# A minibinder on a winged helix-turn-helix domain

The surface we are covering belongs to a winged helix-turn-helix domain-containing protein from an unclassified Nocardioides. It consists of a loop rich in aromatic and hydroxyl side chains, the helix that follows, and a nearby charged patch.

Here is the target: MLEVQDIRIDPATRRAWKGGDEVVLSRKEFDLVHALISRAGDIVTRDELMRDVWHTTFWTSSKTIDVHLGWVRRKLGDDSRRPHLITTIRGQGLRFEKEAPATKV

And our starting binder, 71 residues in three helices: SSEVLRAALRIADEILSEMLRLAREGGADDDESDAAARRRFRSLFERRARSMSSKGIKRALRQFYEFTFGQ

Folding the sequences together gives this model.
């Protein structure tokens, strides 16, 4: 249903694919990807993610997003040092990129 | 008890920091399956909960784990 780059997700079945290969995501991992990919190209704040994925801004740690982001990046083949799918915008939030960053020369 | 919750959140934050450290040191390409990774992280929480004398803190830590990781 939703597709950005080579990532496709189906919210109705909670299934995900990377380049045609199915990827098994946990409940929170899927919800994190869904929240980001549904707003691809936009910055999603950490507060928005806590509300949309964990349904709270109180009963959790800010590091919760980072732990799950690390797992998501590994499962989707994203590089945490130079990501092409999910970019951390320091001090603001996360962005699912609509296109991989252009490679210079 | 507000103090129990704050203590549990402080401990949970320490465990999450350790999980992030282990993820960086394990590298993106290690052979560990998702199931093995989850067992290791559950062990960290269980070991910390076991070391607590407070039943309230133990319960709060276990509730935090279940809430955070979405079993």
């Amino acid at each position: 249903m939703l597709e950005v780059q080579d990532i496709r997700i189906d919210p109705a079945t909670r299934r995900a694919w990377k380049g045609g290969d199915e990827v098994v995501l946990s409940r929170k991992e899927f919800d994190l990807v869904h929240a980001l990919i549904s707003r691809a190209g936009d910055i999603v704040t950490r507060d928005e993610l806590m509300r949309d994925v964990w349904h709270t801004t109180f009963w959790t740690s800010s590091k919760t997003i980072d732990v799950h982001l690390g797992w998501v990046r590994r499962k989707l083949g994203d590089d945490s040092r130079r990501p092409h799918l999910i970019t951390t915008i320091r001090g603001q939030g996360l962005r699912f990129e609509k296109e991989a960053p252009a490679t210079k020369v | 008890s507000s103090e129990v919750l704050r203590a549990a959140l402080r401990i949970a934050d320490e465990i999450l920091s350790e999980m992030l450290r282990l993820a960086r040191e394990g590298g993106a390409d290690d052979d560990e399956s998702d199931a093995a990774a989850r067992r290791r992280f559950r062990s960290l929480f269980e070991r910390r909960a076991r070391s607590m004398s407070s039943k309230g803190i133990k319960r709060a830590l276990r509730q935090f784990y279940e809430f955070t990781f979405g079993q």

Every structure and binding change we discuss comes from a computational model, with nothing measured. Each round alters the working design, meaning the best binder so far.

## The third helix and its neighbors

Round one makes D13->Y, L16->W, T68->Y and G70->Q. The binder's D13 bonds to target S61 and K63, L16 leans on K63, T68 holds target W54 and H68 through backbone hydrogen bonds, and G70 grazes R27 and K28. In terms of predicted binding, this is a large step backward. No reliable pose emerges, so we cannot single out a cause.

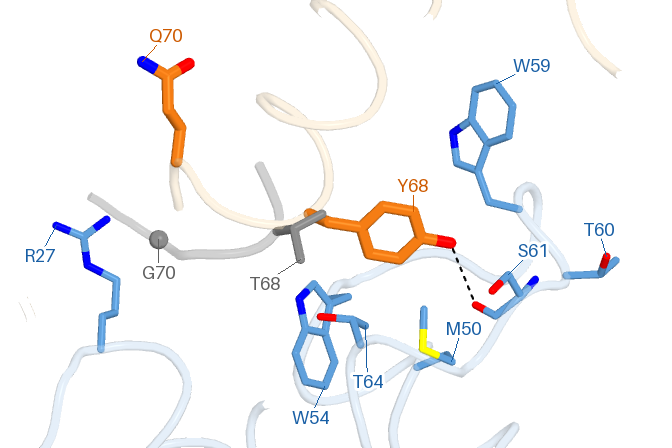
T68->Y and G70->Q near target R27, W54 and T64, with old side chains gray, new ones orange and target residues blue. Dashes in these pictures mark polar contacts in a single prediction; the description keeps to bonds found in a majority of the models.

Round two tries L16->Y, F64->W, F67->D and Q71->W. The originals touch the target at K63, at W59 and T60, at W54, T56 and W59, and at R27, respectively. Next to the working design, this variant is predicted to bind far worse. Its placement is uncertain; burying a charge among tryptophans may contribute.

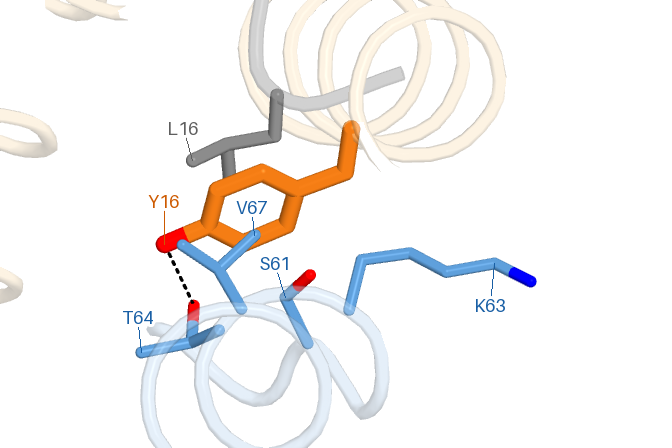
L16->Y beside target S61, K63, T64 and V67.

Round three pairs L20->E with T68->S. The leucine lies across target K63, D66 and V67, and the threonine rests against T64. Versus the working design, the pair is expected to bind about equally well. Serine gains a hydrogen bond to target T60, while glutamate sits near the like-charged D66, so a gain and a cost may cancel.

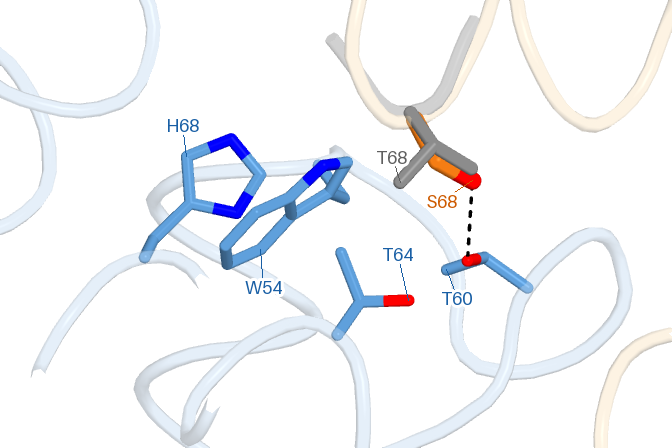
T68->S among target W54, T60, T64 and H68.

Round four makes T68->N alone, replacing that same threonine beside target W54, T64 and H68. The computed outcome is strongly positive for binding. Asparagine keeps the backbone bond to W54 and adds hydrogen bonds to target T60, T64 and the backbone of W59. Its amide both donates and accepts, which probably suits this polar niche. We carry N68 forward.

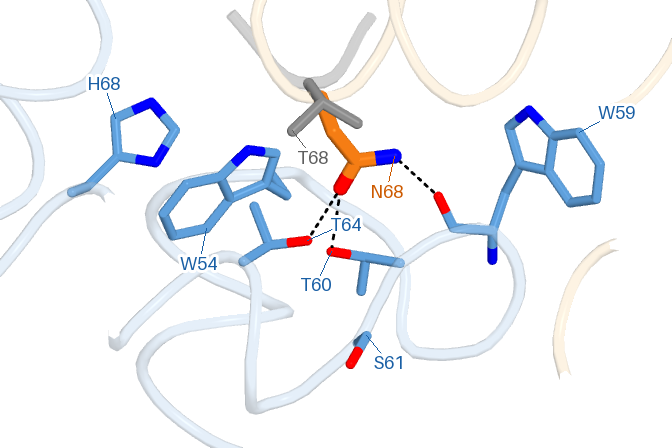
T68->N among target W54, W59, T60 and T64.

Round five is F64->L, where the phenylalanine covers target W59 and T60. The model reports a large loss in affinity. Leucine still reaches W59 but loses T60, and the binder's F41 slips off target V67 and W71. The broad ring likely both fills this spot and braces neighboring contacts.

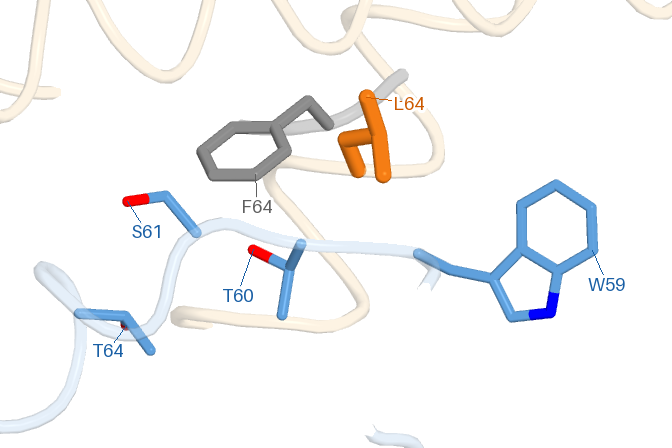
F64->L beside target W59 and T60.

## Along the target's helix and loop

Round six combines D13->E and M19->F. The aspartate bonds to target S61 and K63; the methionine has no steady partner. Against the working design, predicted binding is stronger. Glutamate keeps both bonds, and phenylalanine reaches target V67. Added nonpolar contact is a plausible reason, though neither change is tested alone. We keep both.

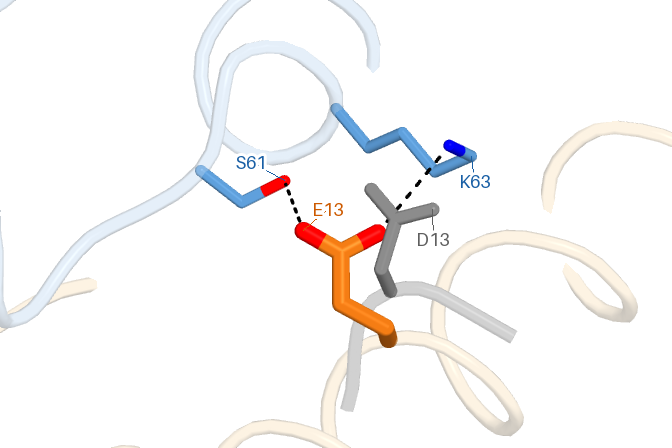
D13->E beside target S61 and K63.

Round seven makes L9->F, D34->W, F41->V and F67->L. In that order, the old residues meet target F58 and W59; K75; V67 and W71; and W54, T56 and W59. For modelled binding, this is a big step backward. W34 spreads over target W71, R74 and K75, but F9 loses F58, V41 loses V67 and L67 loses W54. Those losses may outweigh the new contact.

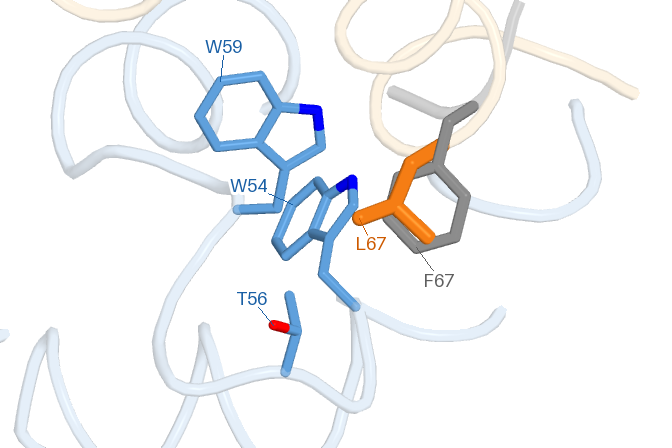
F67->L beside target W54, T56 and W59.

Round eight brings L5->W, L9->I, L16->K and E32->D. The first two leucines sit against the target's aromatic loop, L16 against K63, and E32 has a backbone bond to target R74. This variant is predicted to bind much worse than the working design. The model finds no convincing pose; putting lysine beside the target's K63 is one suspect.

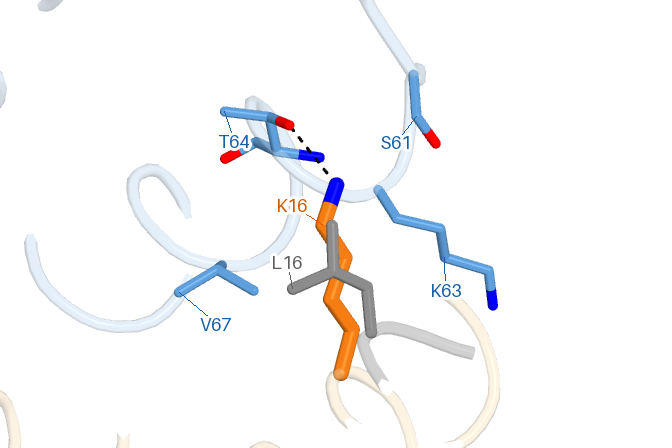
L16->K near target S61, K63, T64 and V67.

Round nine is E13->Q with S17->K. Both old residues meet target K63, the glutamate through a salt bridge, and E13 also bonds to S61. Versus the working design, we expect about equal binding. Glutamine only brushes those partners, while K17 lies against K63. The salt bridge therefore looks dispensable, unless the lysine compensates.

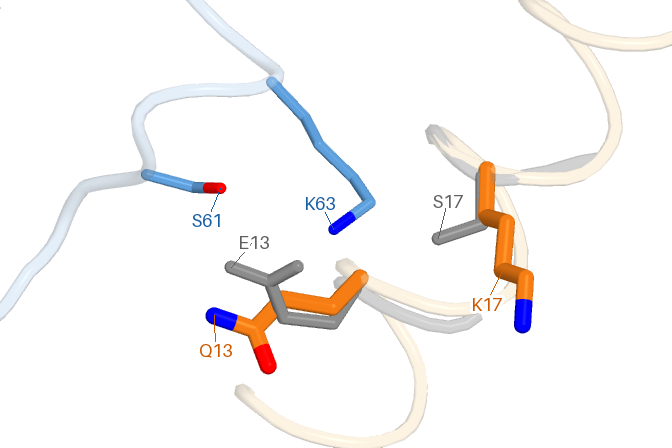
E13->Q and S17->K beside target S61 and K63.

Round ten makes L16->K, R38->K, F64->Y and N68->Q. L16 touches target K63, R38 pairs with E29 and rests on W71, F64 covers W59 and T60, and N68 holds its hydrogen-bond network. The computed outcome is strongly negative, with no dependable pose. A longer amide might misalign that network, but the other changes cloud the picture.

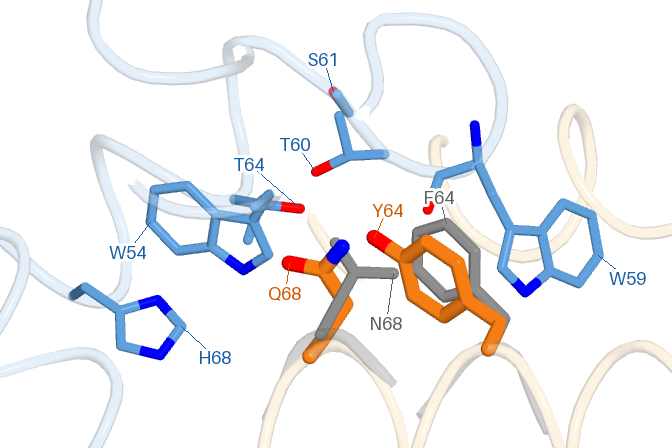
N68->Q and F64->Y, laid onto the earlier design's pose, near target W54, W59, T60 and T64.

Round eleven tests L20->F, at the leucine spanning target K63, D66 and V67. The prediction is a loss in affinity. Phenylalanine meets the same residues, but the binder's S17 loses K63. Perhaps the ring is too bulky for the helix to settle closely.

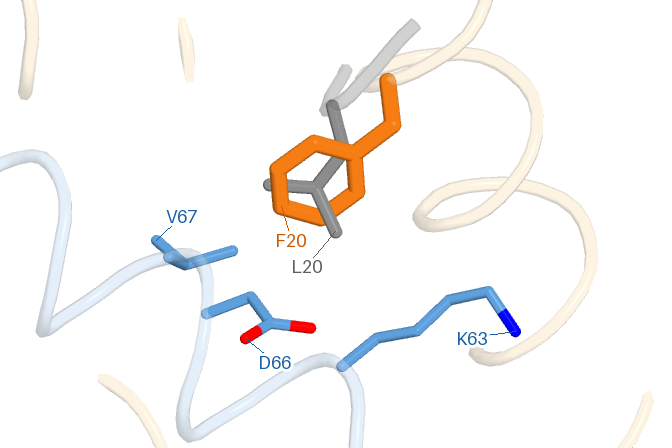
L20->F against target K63, D66 and V67.

Round twelve tests F19->Y, at the ring touching target V67. Predicted binding is roughly equivalent. Tyrosine adds a hydrogen bond to target W71, while the binder's N68 loses its bond to T64, possibly an even trade. F19 stays.

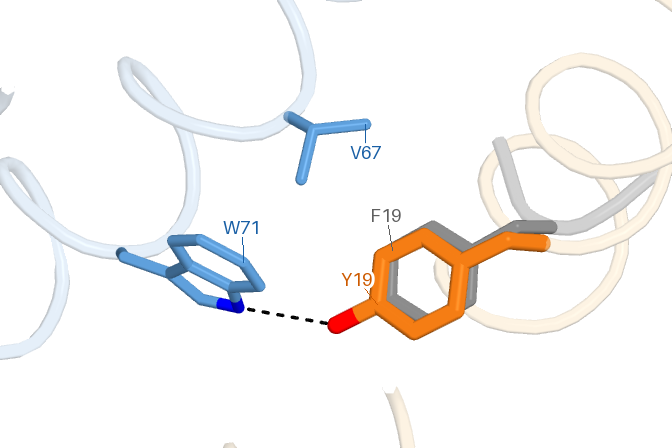
F19->Y beside target V67 and W71.

## Around the target's tryptophans

Round thirteen makes E32->R, R38->L, A60->H and F67->W. E32 bonds to target R74, R38 meets E29 and W71, A60 skims W59, and F67 lies against W54, T56 and W59. In predicted binding, we take a large step backward. H60 contacts target W59, and W67 trades packing against W54 for a bond to its backbone. The R74 bond and E29 salt bridge vanish, which may share the blame.

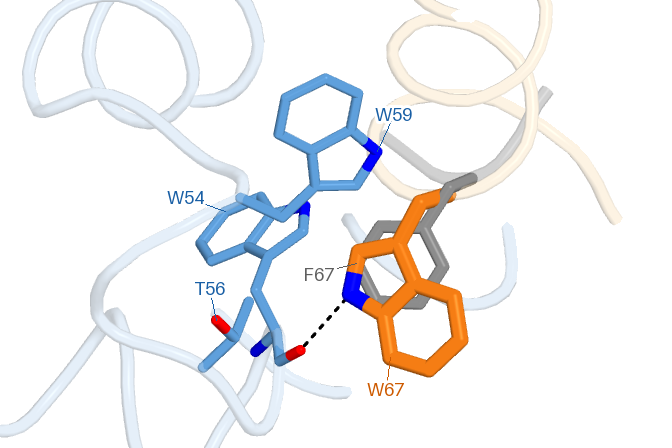
F67->W beside target W54, T56 and W59.

Round fourteen pairs D34->Y, by target K75, with F64->M, over target W59 and T60. Next to the working design, the pair is modelled to bind far worse. Tyrosine bonds to target E29 and K75, but methionine loses T60, as leucine did, and the binder's N68 loses its bond to the W59 backbone. Removing the ring again seems a likely cause.

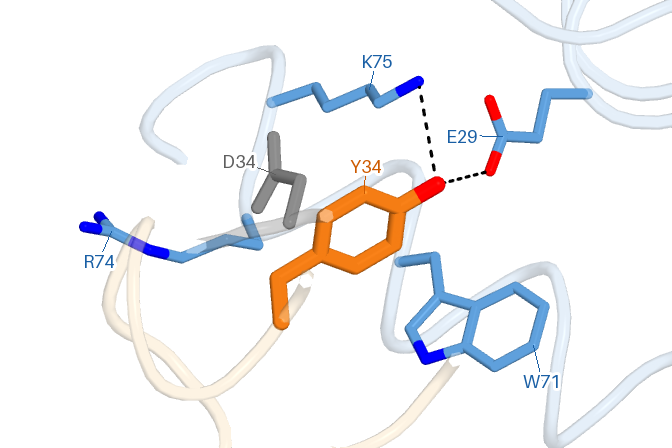
D34->Y among target E29, W71, R74 and K75.

Round fifteen makes I15->V, D30->S, D31->G and F41->L. Only F41 has real partners, target V67 and W71, though D30 grazes R74. This variant is predicted to bind better than the working design. L41 keeps W71, the other new residues make no steady contact, and the binder's F19 now reaches W71 too, while E13 loses its salt bridge. The contacts don't clearly explain the gain. All four changes go forward.

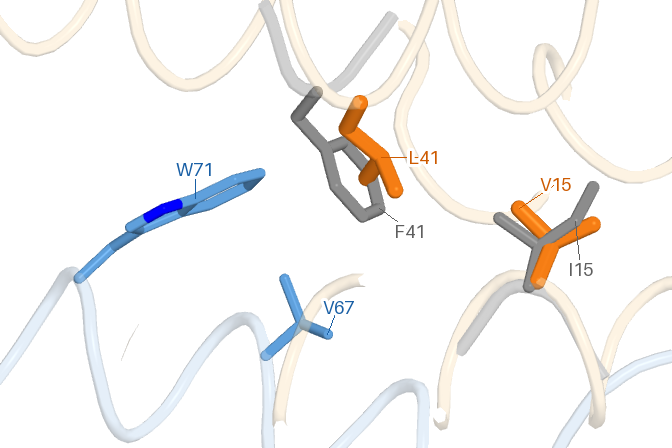
F41->L and I15->V, shown with target V67 and W71.

Round sixteen is A60->Y, where alanine now rests against target W59. The computed outcome is negative for binding. Tyrosine touches W59 too, but the binder's L5 and L9 both lose it, and L9 also loses target F58. The large ring apparently crowds them out.

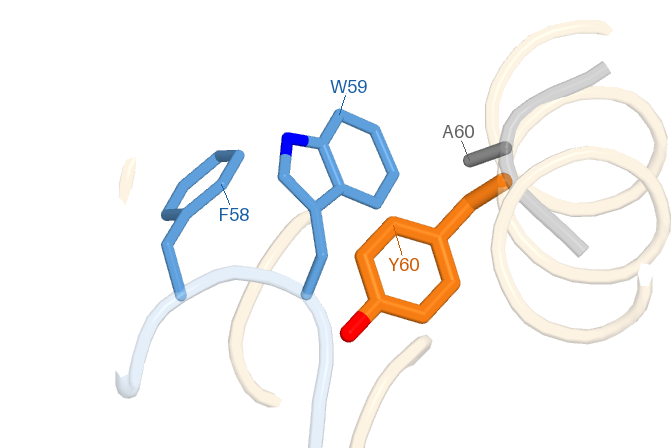
A60->Y beside target F58 and W59.

Round seventeen makes L20->Q, A60->S, F67->Y and F69->Y. L20 spans target K63, D66 and V67, A60 and F67 flank W59, and F69 lies along T64, V67, H68 and W71. The model predicts a large loss in affinity. The tyrosines bond to the target's W54 backbone and T64, but Y67 loses T56 and Q20 retains only V67. The new bonds may not repay burying polar groups.

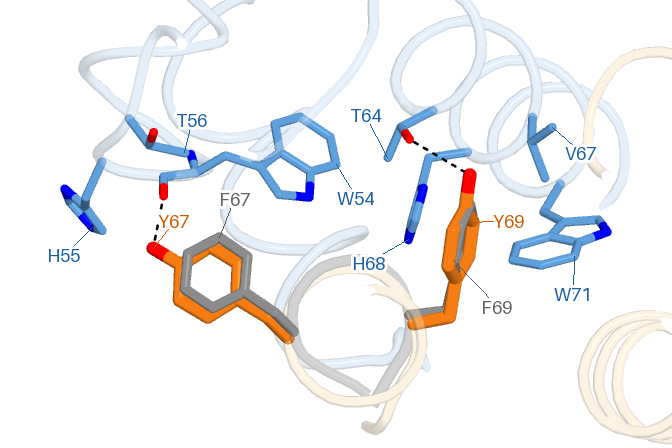
F69->Y and F67->Y near target W54, T56, T64, H68 and W71.

## The binder's loops and tail

Round eighteen tries A28->P and S53->E, at loop positions without steady target contact. Predicted binding is about equivalent. Proline just brushes target R74 and glutamate finds no partner, so the interface probably hardly notices.

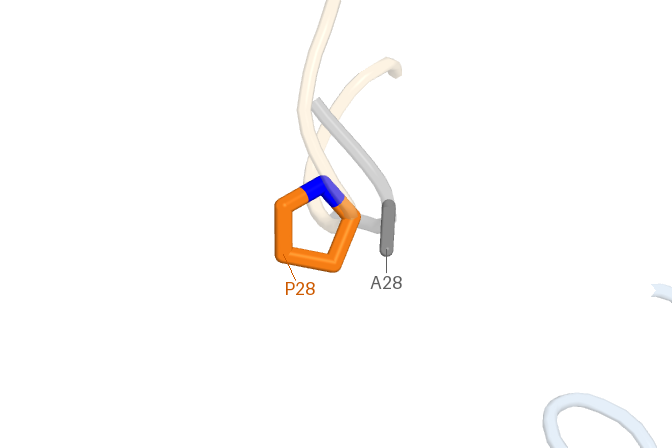
A28->P, with no target residue close enough to draw.

Round nineteen makes A37->M, F67->I, N68->Y and Q71->D. A37 grazes target W71, F67 and N68 engage the stretch from W54 to T64, and Q71 skims S26 and R27. In modelled binding, this is a step backward. M37 reaches target W71 and R74, and Y68 packs broadly, reaching M50. But the hydrogen bonds to target T60 and T64 disappear, and I67 makes only glancing contact, which may outweigh the additions.

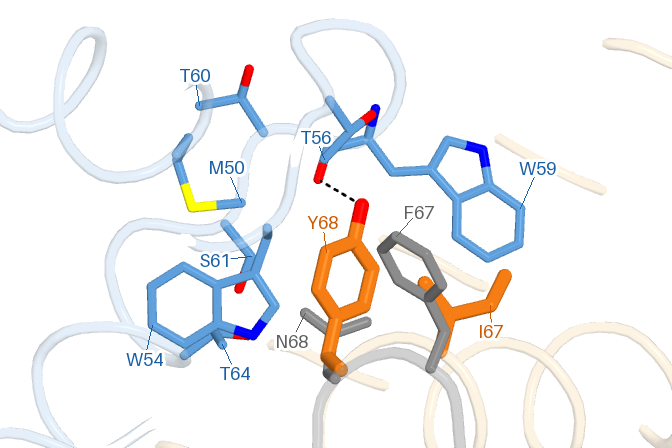
N68->Y and F67->I near target M50, W54, W59, T60 and T64.

## What this target wants

The best design comes from round fifteen, with a confidently modelled interface and far better predicted binding than the start. It carries D13->E, I15->V, M19->F, D30->S, D31->G, F41->L and T68->N.

Its sequence is: SSEVLRAALRIAEEVLSEFLRLAREGGADSGESDAAARRRLRSLFERRARSMSSKGIKRALRQFYEFNFGQ

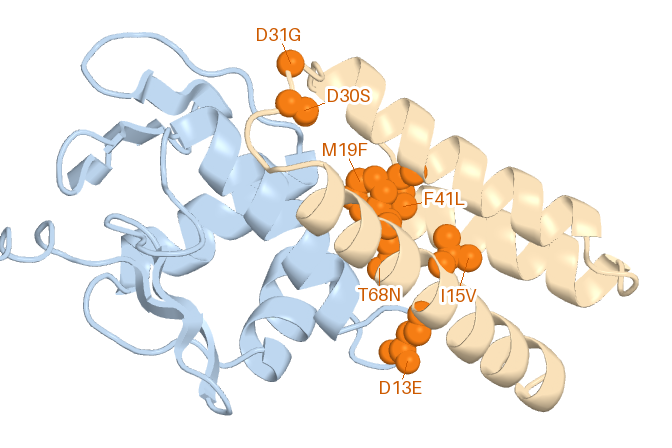
The final complex, target pale blue and binder pale orange, with side chains that differ from the start as orange spheres.

The predictions favor asparagine at binder position 68, bonding to target T60, T64 and the W59 backbone. Around target W59 they favor phenylalanine at 64 and a small residue at 60, leaving room for L5 and L9. F67 and F69 also carry the interface, though their replacements are tested only alongside other changes.

Along the target's helix, the model favors phenylalanine or tyrosine at binder position 19, and leucine over phenylalanine at 20. The best design also sets L16 against target K63 and L41 against W71, with salt bridges from D34 to target K75 and R38 to target E29. The bridge to K63 appears optional.

The predictions argue against removing the ring at binder position 64, adding bulk at 20 or 60, and giving up close packing simply to add a hydrogen bond.